# Shaping a nanobody against a DUF6916 protein

The target is a DUF6916 domain-containing protein from Pleioneaceae, and the sequence used may represent just one domain. The binding site spans several beta strands and neighbouring loops.

Target sequence: MEKFNYQTLKSMQGEKLTLKNSDDTQVELTVDEISTTQAHDDKREAFSVLLSGDKETPLAQGTYQINHQSFGEVSLFMSPNSETEYEIIINRELQE

Starting nanobody: QVQLVQSGGGLVQAGGSLRLSCAASVRIDSLLVLGWYRQAPGKQRELVADIYHRDYIIYADSGKGRFTISRDNAKNTVYLQMNRLKPEDTAVYYCHAISKEGPYEEAWGQGTQVTVSS

A model of the two together, with the target as the first chain:
Amino acid sequence: MEKFNYQTLKSMQGEKLTLKNSDDTQVELTVDEISTTQAHDDKREAFSVLLSGDKETPLAQGTYQINHQSFGEVSLFMSPNSETEYEIIINRELQE
Amino acid sequence: QVQLVQSGGGLVQAGGSLRLSCAASVRIDSLLVLGWYRQAPGKQRELVADIYHRDYIIYADSGKGRFTISRDNAKNTVYLQMNRLKPEDTAVYYCHAISKEGPYEEAWGQGTQVTVSS
């Protein structure tokens, strides 16, 4: 979970992530864009990850298991922005 | 916590219209998704319509073309306009929201009965 952070995802633009829903169906999405929000600073990590997928395989909002060698496996909520674009929003305090 | 207070609903004859309202205790721009679900007796709660923070809208097939979701950010309110109502639309309708901040806490309205007579 701590490896799913702004610096890691920024380095992964263009790479594919593997996602699984509750019935173990796997799908790949491509990392498109990573942006910080105004809340992002030394004490709070706040960023948005945009992912792109296939129009013929639309994904519902929900919590997905997301896998990549760079961060391992995380469970995160993902919502659609369109038939082909999805978003994961991170907003958390950094622990000292 | 987000609180959702619903109004509207009631009894209407088939072919009629109703508008449901749901006021949020927080600014709508702090919400990731805001929408409507319904539950008929003996059935599972099902999606009716969602509107996402980037204005993407999803309608369930059962109401597509007859139902319209909209929002008024100044009033922190979401609406469901239901036209050409059918007896099959009879259910308790629930307002639903998810905040943008993790752990993505869900909020539900109190529910409002919609009854469509034949």

All structures and binding outcomes here are computational estimates, with no measurement behind them. Numbering is sequential along each chain and follows no antibody scheme. Each candidate is built on and compared with the current lead, initially the starting nanobody.

## CDR2 and the surface around target Pro80

What does Tyr52Arg do in the binder's CDR2 loop?

Predicted affinity falls sharply. Tyr52 hydrogen-bonds to target Gln61 and rests against Gln61, Ser79 and Pro80. The arginine variant cannot be placed reliably, perhaps because a flexible, charged chain replaces a flat ring poorly.

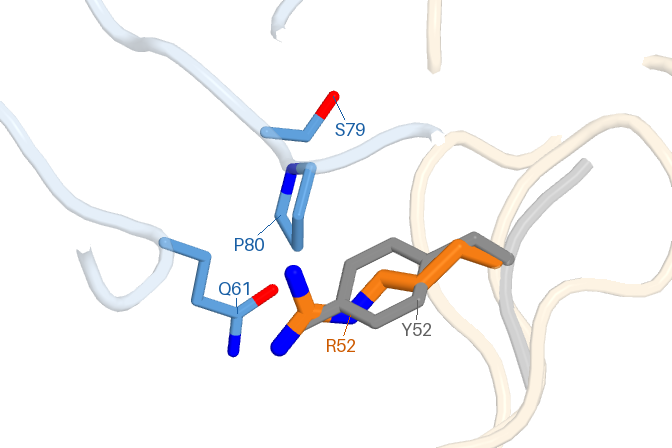
Tyr52Arg is overlaid on the earlier pose, with the old side chain gray, the new one orange, and target Gln61, Ser79 and Pro80 blue. Dashes in these pictures mark polar contacts in a single prediction; the text follows the consensus of the predictions, so the two can differ.

How do Tyr52Asn, His53Asn and Tyr56Trp fare together?

They are predicted to destabilize the complex greatly. In the current lead, His53 hydrogen-bonds to target Glu87, while Tyr56 lies along target Pro80, Asn81 and Ser82. No dependable pose emerges, and no single substitution can be blamed.

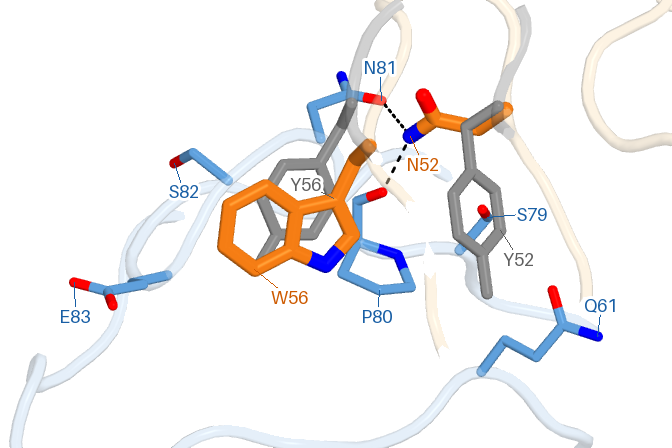
Tyr56Trp and Tyr52Asn appear with target Gln61 and Ser79 through Glu83.

What about Tyr56His alone?

It is expected to reduce affinity steeply. The binding geometry becomes uncertain, and the smaller, more polar ring may cover target Pro80 through Ser82 less well.

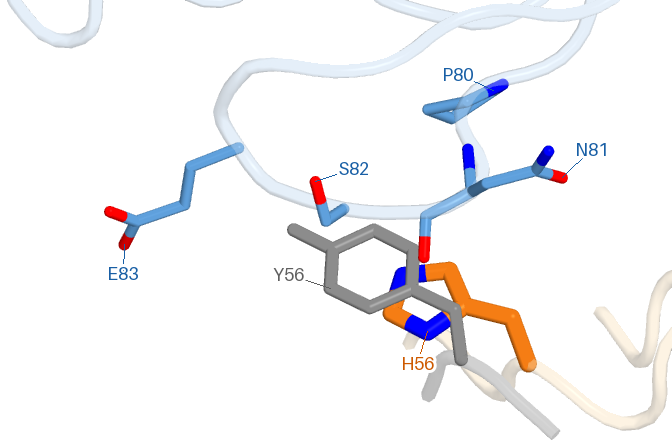
Tyr56His is shown beside target Pro80 through Glu83.

## CDR1 and target Phe77

What follows from Leu32Ile in CDR1?

Predicted affinity rises greatly, and this candidate becomes the current lead. Leucine touches target Phe77 and Ser79, whereas isoleucine keeps only Phe77. Elsewhere, binder His53 gains packing against target Ile89, binder Arg54 against Glu87, and binder Glu101 forms a salt bridge with Arg44. Branching nearer the backbone may let the surrounding loops settle more favorably.

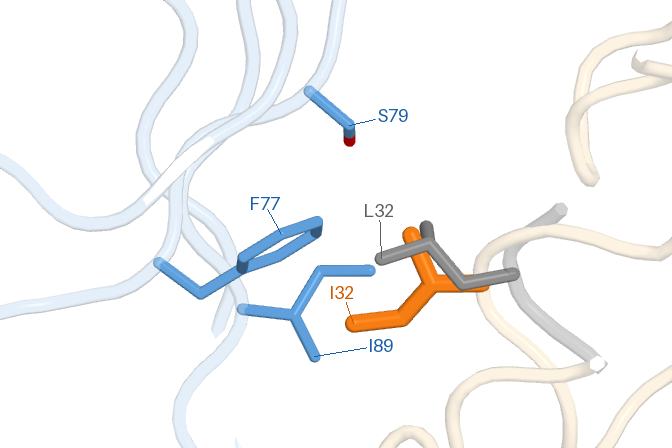
Leu32Ile appears with target Phe77, Ser79 and Ile89.

## The binder's loops around target Gln61, Pro80 and Glu87

How does Tyr56Leu compare?

Predicted affinity is lower. Leucine still meets target Pro80 and Asn81 but loses Ser82, suggesting that tyrosine's shape fits this stretch better.

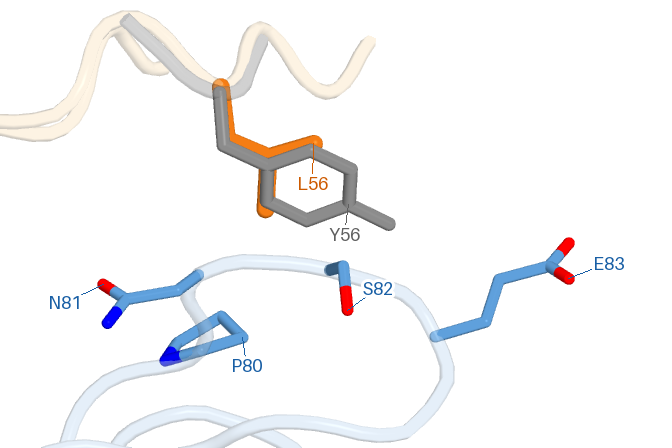
Tyr56Leu is drawn against target Pro80 through Glu83.

What happens with Tyr52Trp, Arg54Glu and Ile58Ala in CDR2?

The combination is predicted to be very harmful and yields no trustworthy pose. Arg54 forms a salt bridge with target Glu87, so glutamate there plausibly brings repulsion. However, tryptophan also adds bulk at position 52, and alanine trims a side chain that only grazes target Pro80.

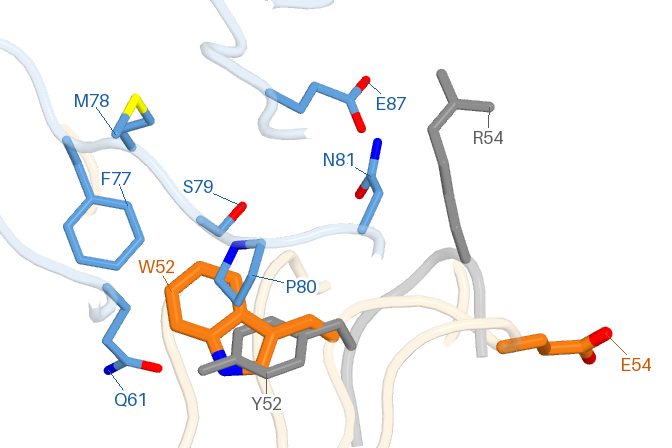
Tyr52Trp and Arg54Glu are overlaid on the earlier pose near target Gln61, Pro80 and Glu87.

And Tyr52Val and His53Tyr, joined by Tyr104Phe in CDR3?

Predicted affinity is far lower, with the placement unresolved. Binder Tyr104 sits against target Leu76 and Phe77 and hydrogen-bonds to the Ile89 backbone. All three replaced residues make hydrogen bonds to the target, so several anchors may be disturbed at once.

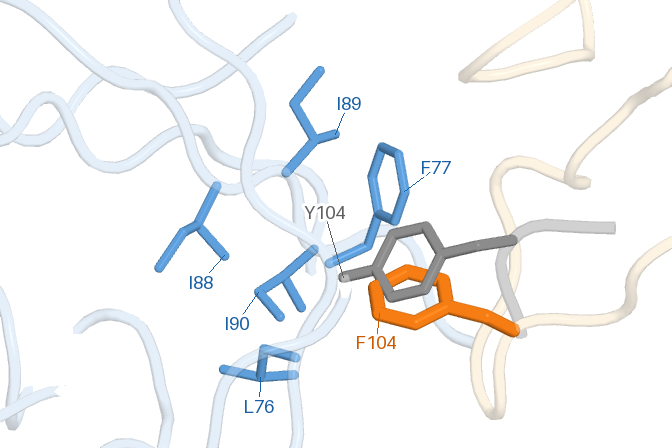
Tyr104Phe appears with target Leu76, Phe77 and Ile88 through Ile90.

What comes of Arg54Met, Tyr56Phe and Ile98Leu?

They are expected to reduce affinity severely. The binder loses its charge facing target Glu87 and its hydroxyl at position 56, while the CDR3 side chain touching target Phe77 changes shape. No reliable structure shows which matters most.

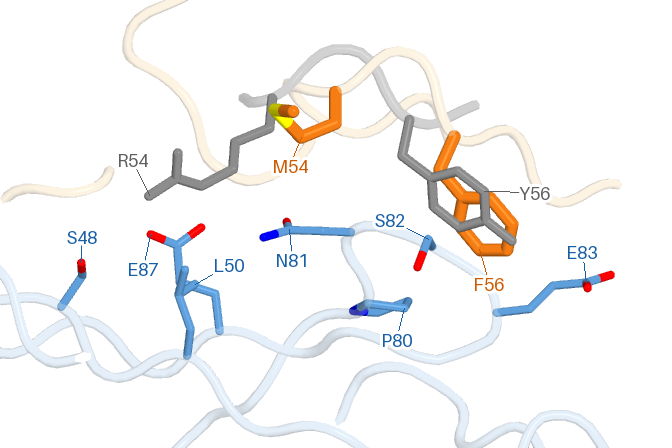
Tyr56Phe and Arg54Met are shown near target Pro80, Asn81, Ser82 and Glu87.

What does Arg54Tyr do by itself?

It is predicted to destabilize the complex strongly. Arginine lies against target Asn81 and pairs with Glu87. Tyrosine's contacts are uncertain, but a neutral ring cannot supply that salt bridge.

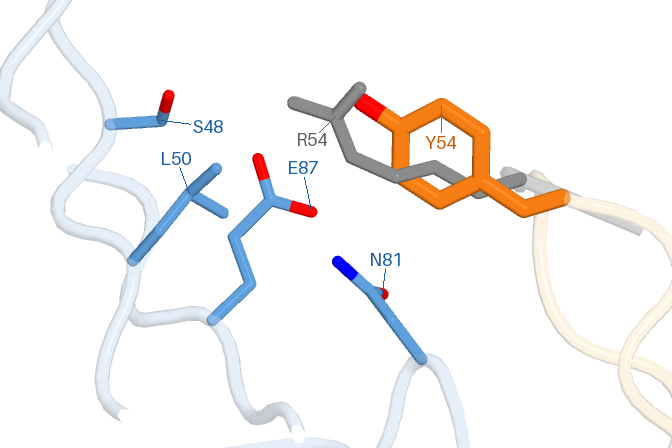
Arg54Tyr appears among target Ser48, Leu50, Asn81 and Glu87.

How does CDR1 respond to Val33Arg?

Predicted affinity falls a long way. Both side chains merely brush target Gln61, and binder Asp50 even gains a hydrogen bond to it. These contacts do not explain the loss.

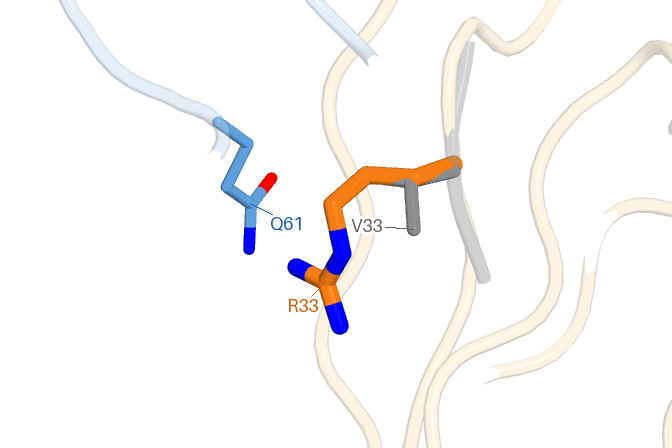
Val33Arg is drawn beside target Gln61.

What is the effect of Arg54Phe, Ile58Ala and Tyr104Gly?

This candidate has much lower predicted affinity and no convincing bound arrangement. It gives up the charge that pairs with target Glu87 and the whole ring covering Leu76 and Phe77. Those losses probably outweigh trimming the peripheral Ile58, though they are not separated here.

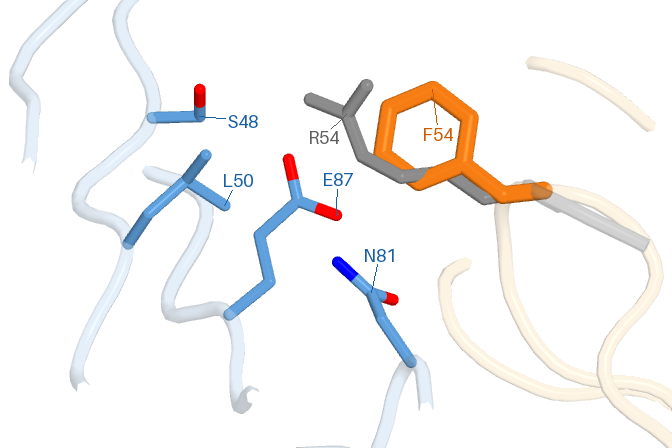
Arg54Phe is shown with target Ser48, Leu50, Asn81 and Glu87.

## CDR3 and the target strands around Leu76 and Asn91

Where do Arg54Lys, Gly102Phe and Tyr104Ile take the design?

They are expected to enhance affinity, and all three pass into the current lead. Lysine keeps the salt bridge to target Glu87, though it loses arginine's packing. Phe102 retains glycine's backbone hydrogen bond with target Asn91 and adds contacts with Met1, Leu76, Ile90 and Arg92. Ile104 keeps target Phe77 but loses Leu76 and the bond to Ile89. The new ring's cover of a largely nonpolar patch plausibly outweighs these losses, although no candidate isolates it.

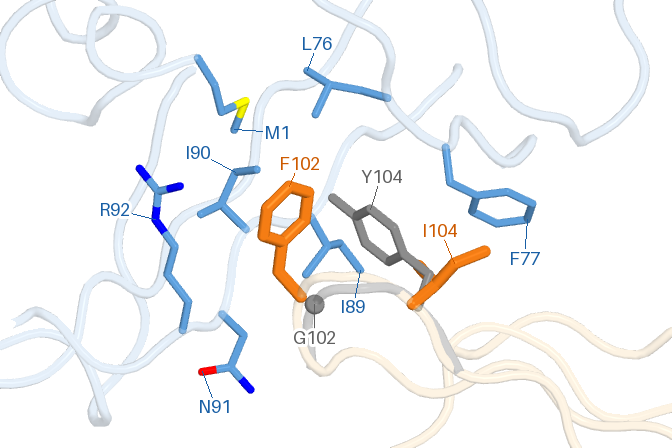
Gly102Phe and Tyr104Ile appear with target Met1, Leu76, Phe77 and Ile89 through Arg92.

What does Ile98Val change?

It is predicted to be harmless, leaving affinity about level, and is not adopted. The shorter valine still reaches target Phe77. Binder Asp50 gains a hydrogen bond to target Gln61, with no evident net benefit.

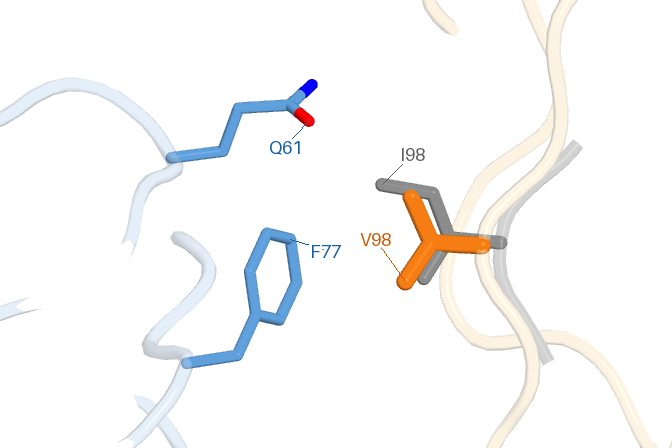
Ile98Val is drawn with target Gln61 and Phe77.

What if Ile98Val comes with Phe102Tyr and Ile104Tyr?

The set is predicted to stabilize the complex and becomes the current lead. Tyr104 regains target Leu76 and the hydrogen bond to the Ile89 backbone, while Val98 stays on Phe77. Tyr102 keeps target Met1, Leu76 and the Asn91 backbone bond but loses Ile90 and Arg92.

Binder Asp50 and Glu101 gain hydrogen bonds to target Gln61 and Asn91 respectively, and binder Ile32 loses a contact with Ile89. Since Ile98Val alone is neutral, the gain probably involves one or both tyrosines.

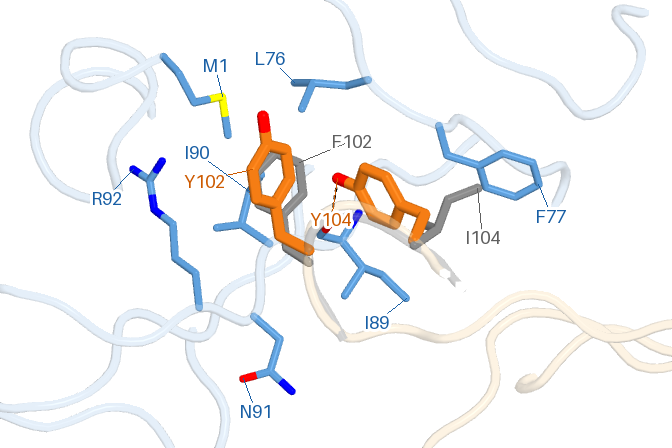
Phe102Tyr and Ile104Tyr are shown beside target Met1, Leu76, Phe77 and Ile89 through Arg92.

How do Ile32Tyr, Val98Ile and Tyr104Phe play out?

Predicted affinity falls markedly. Tyr32 hydrogen-bonds to the backbone of target Phe77, Glu87 and Ile89 and packs more widely, Ile98 still meets Phe77, and binder Val33 now touches Gln61. Yet Phe104 lacks the hydroxyl that bonds to target Ile89, and binder Tyr52 loses its bond to Gln61. The bulky residue at 32 may make its contacts at the expense of established ones.

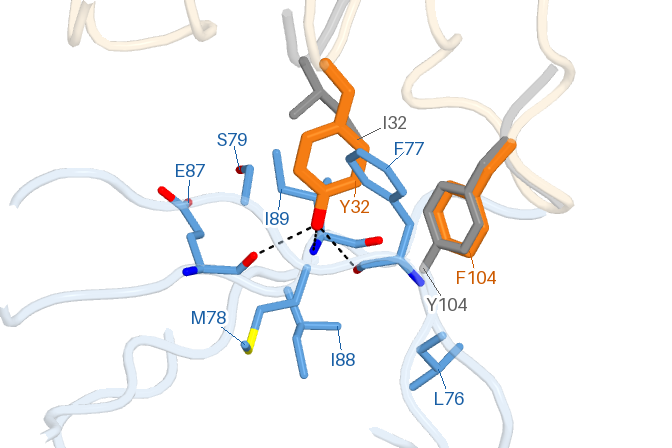
Ile32Tyr and Tyr104Phe appear with target Leu76 through Ser79 and Glu87 through Ile89.

What results from Tyr52Phe, Lys54Asn and Tyr102Asn?

Together they are predicted to be harmful. Phe52 keeps its packing but loses the hydrogen bond to target Gln61. Asn54 trades the Glu87 salt bridge for contact and a hydrogen bond with target Asn81. Asn102 adds a bond to the target's Asn91 backbone but no longer touches Met1 or Leu76. The new polar contacts apparently do not repay the losses.

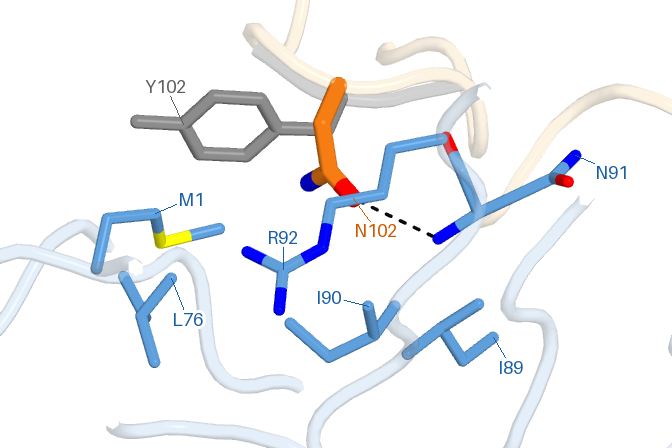
Tyr102Asn is drawn with target Met1, Leu76 and Ile89 through Arg92.

## The whole interface

The best design carries Leu32Ile, Arg54Lys, Ile98Val and Gly102Tyr, and its predicted affinity is far higher than the starting nanobody's.

Final sequence: QVQLVQSGGGLVQAGGSLRLSCAASVRIDSLIVLGWYRQAPGKQRELVADIYHKDYIIYADSGKGRFTISRDNAKNTVYLQMNRLKPEDTAVYYCHAVSKEYPYEEAWGQGTQVTVSS

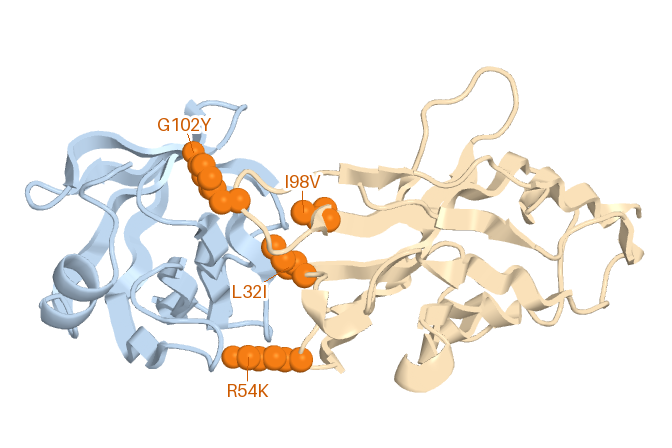
The final complex shows the target in pale blue, the binder in pale orange and side chains differing from the start as orange spheres.

What does this target want from a binder?

The predictions favor compact hydrophobic side chains against target Phe77, with isoleucine at binder position 32 and valine or isoleucine at 98. They also favor an aromatic ring at 102 over target Met1 and Leu76. Tyrosine at 104 combines packing with a bond to the target's Ile89 backbone, although one improved candidate carries isoleucine there.

In CDR2, the preferred pattern is Tyr52 against target Gln61, Tyr56 along Pro80 through Ser82, and His53 with a positive residue at 54 facing Glu87. The predictions argue against removing that charge, replacing either CDR2 tyrosine or putting arginine at 33. A large ring at 32 is also suspect, though it appears only alongside other substitutions.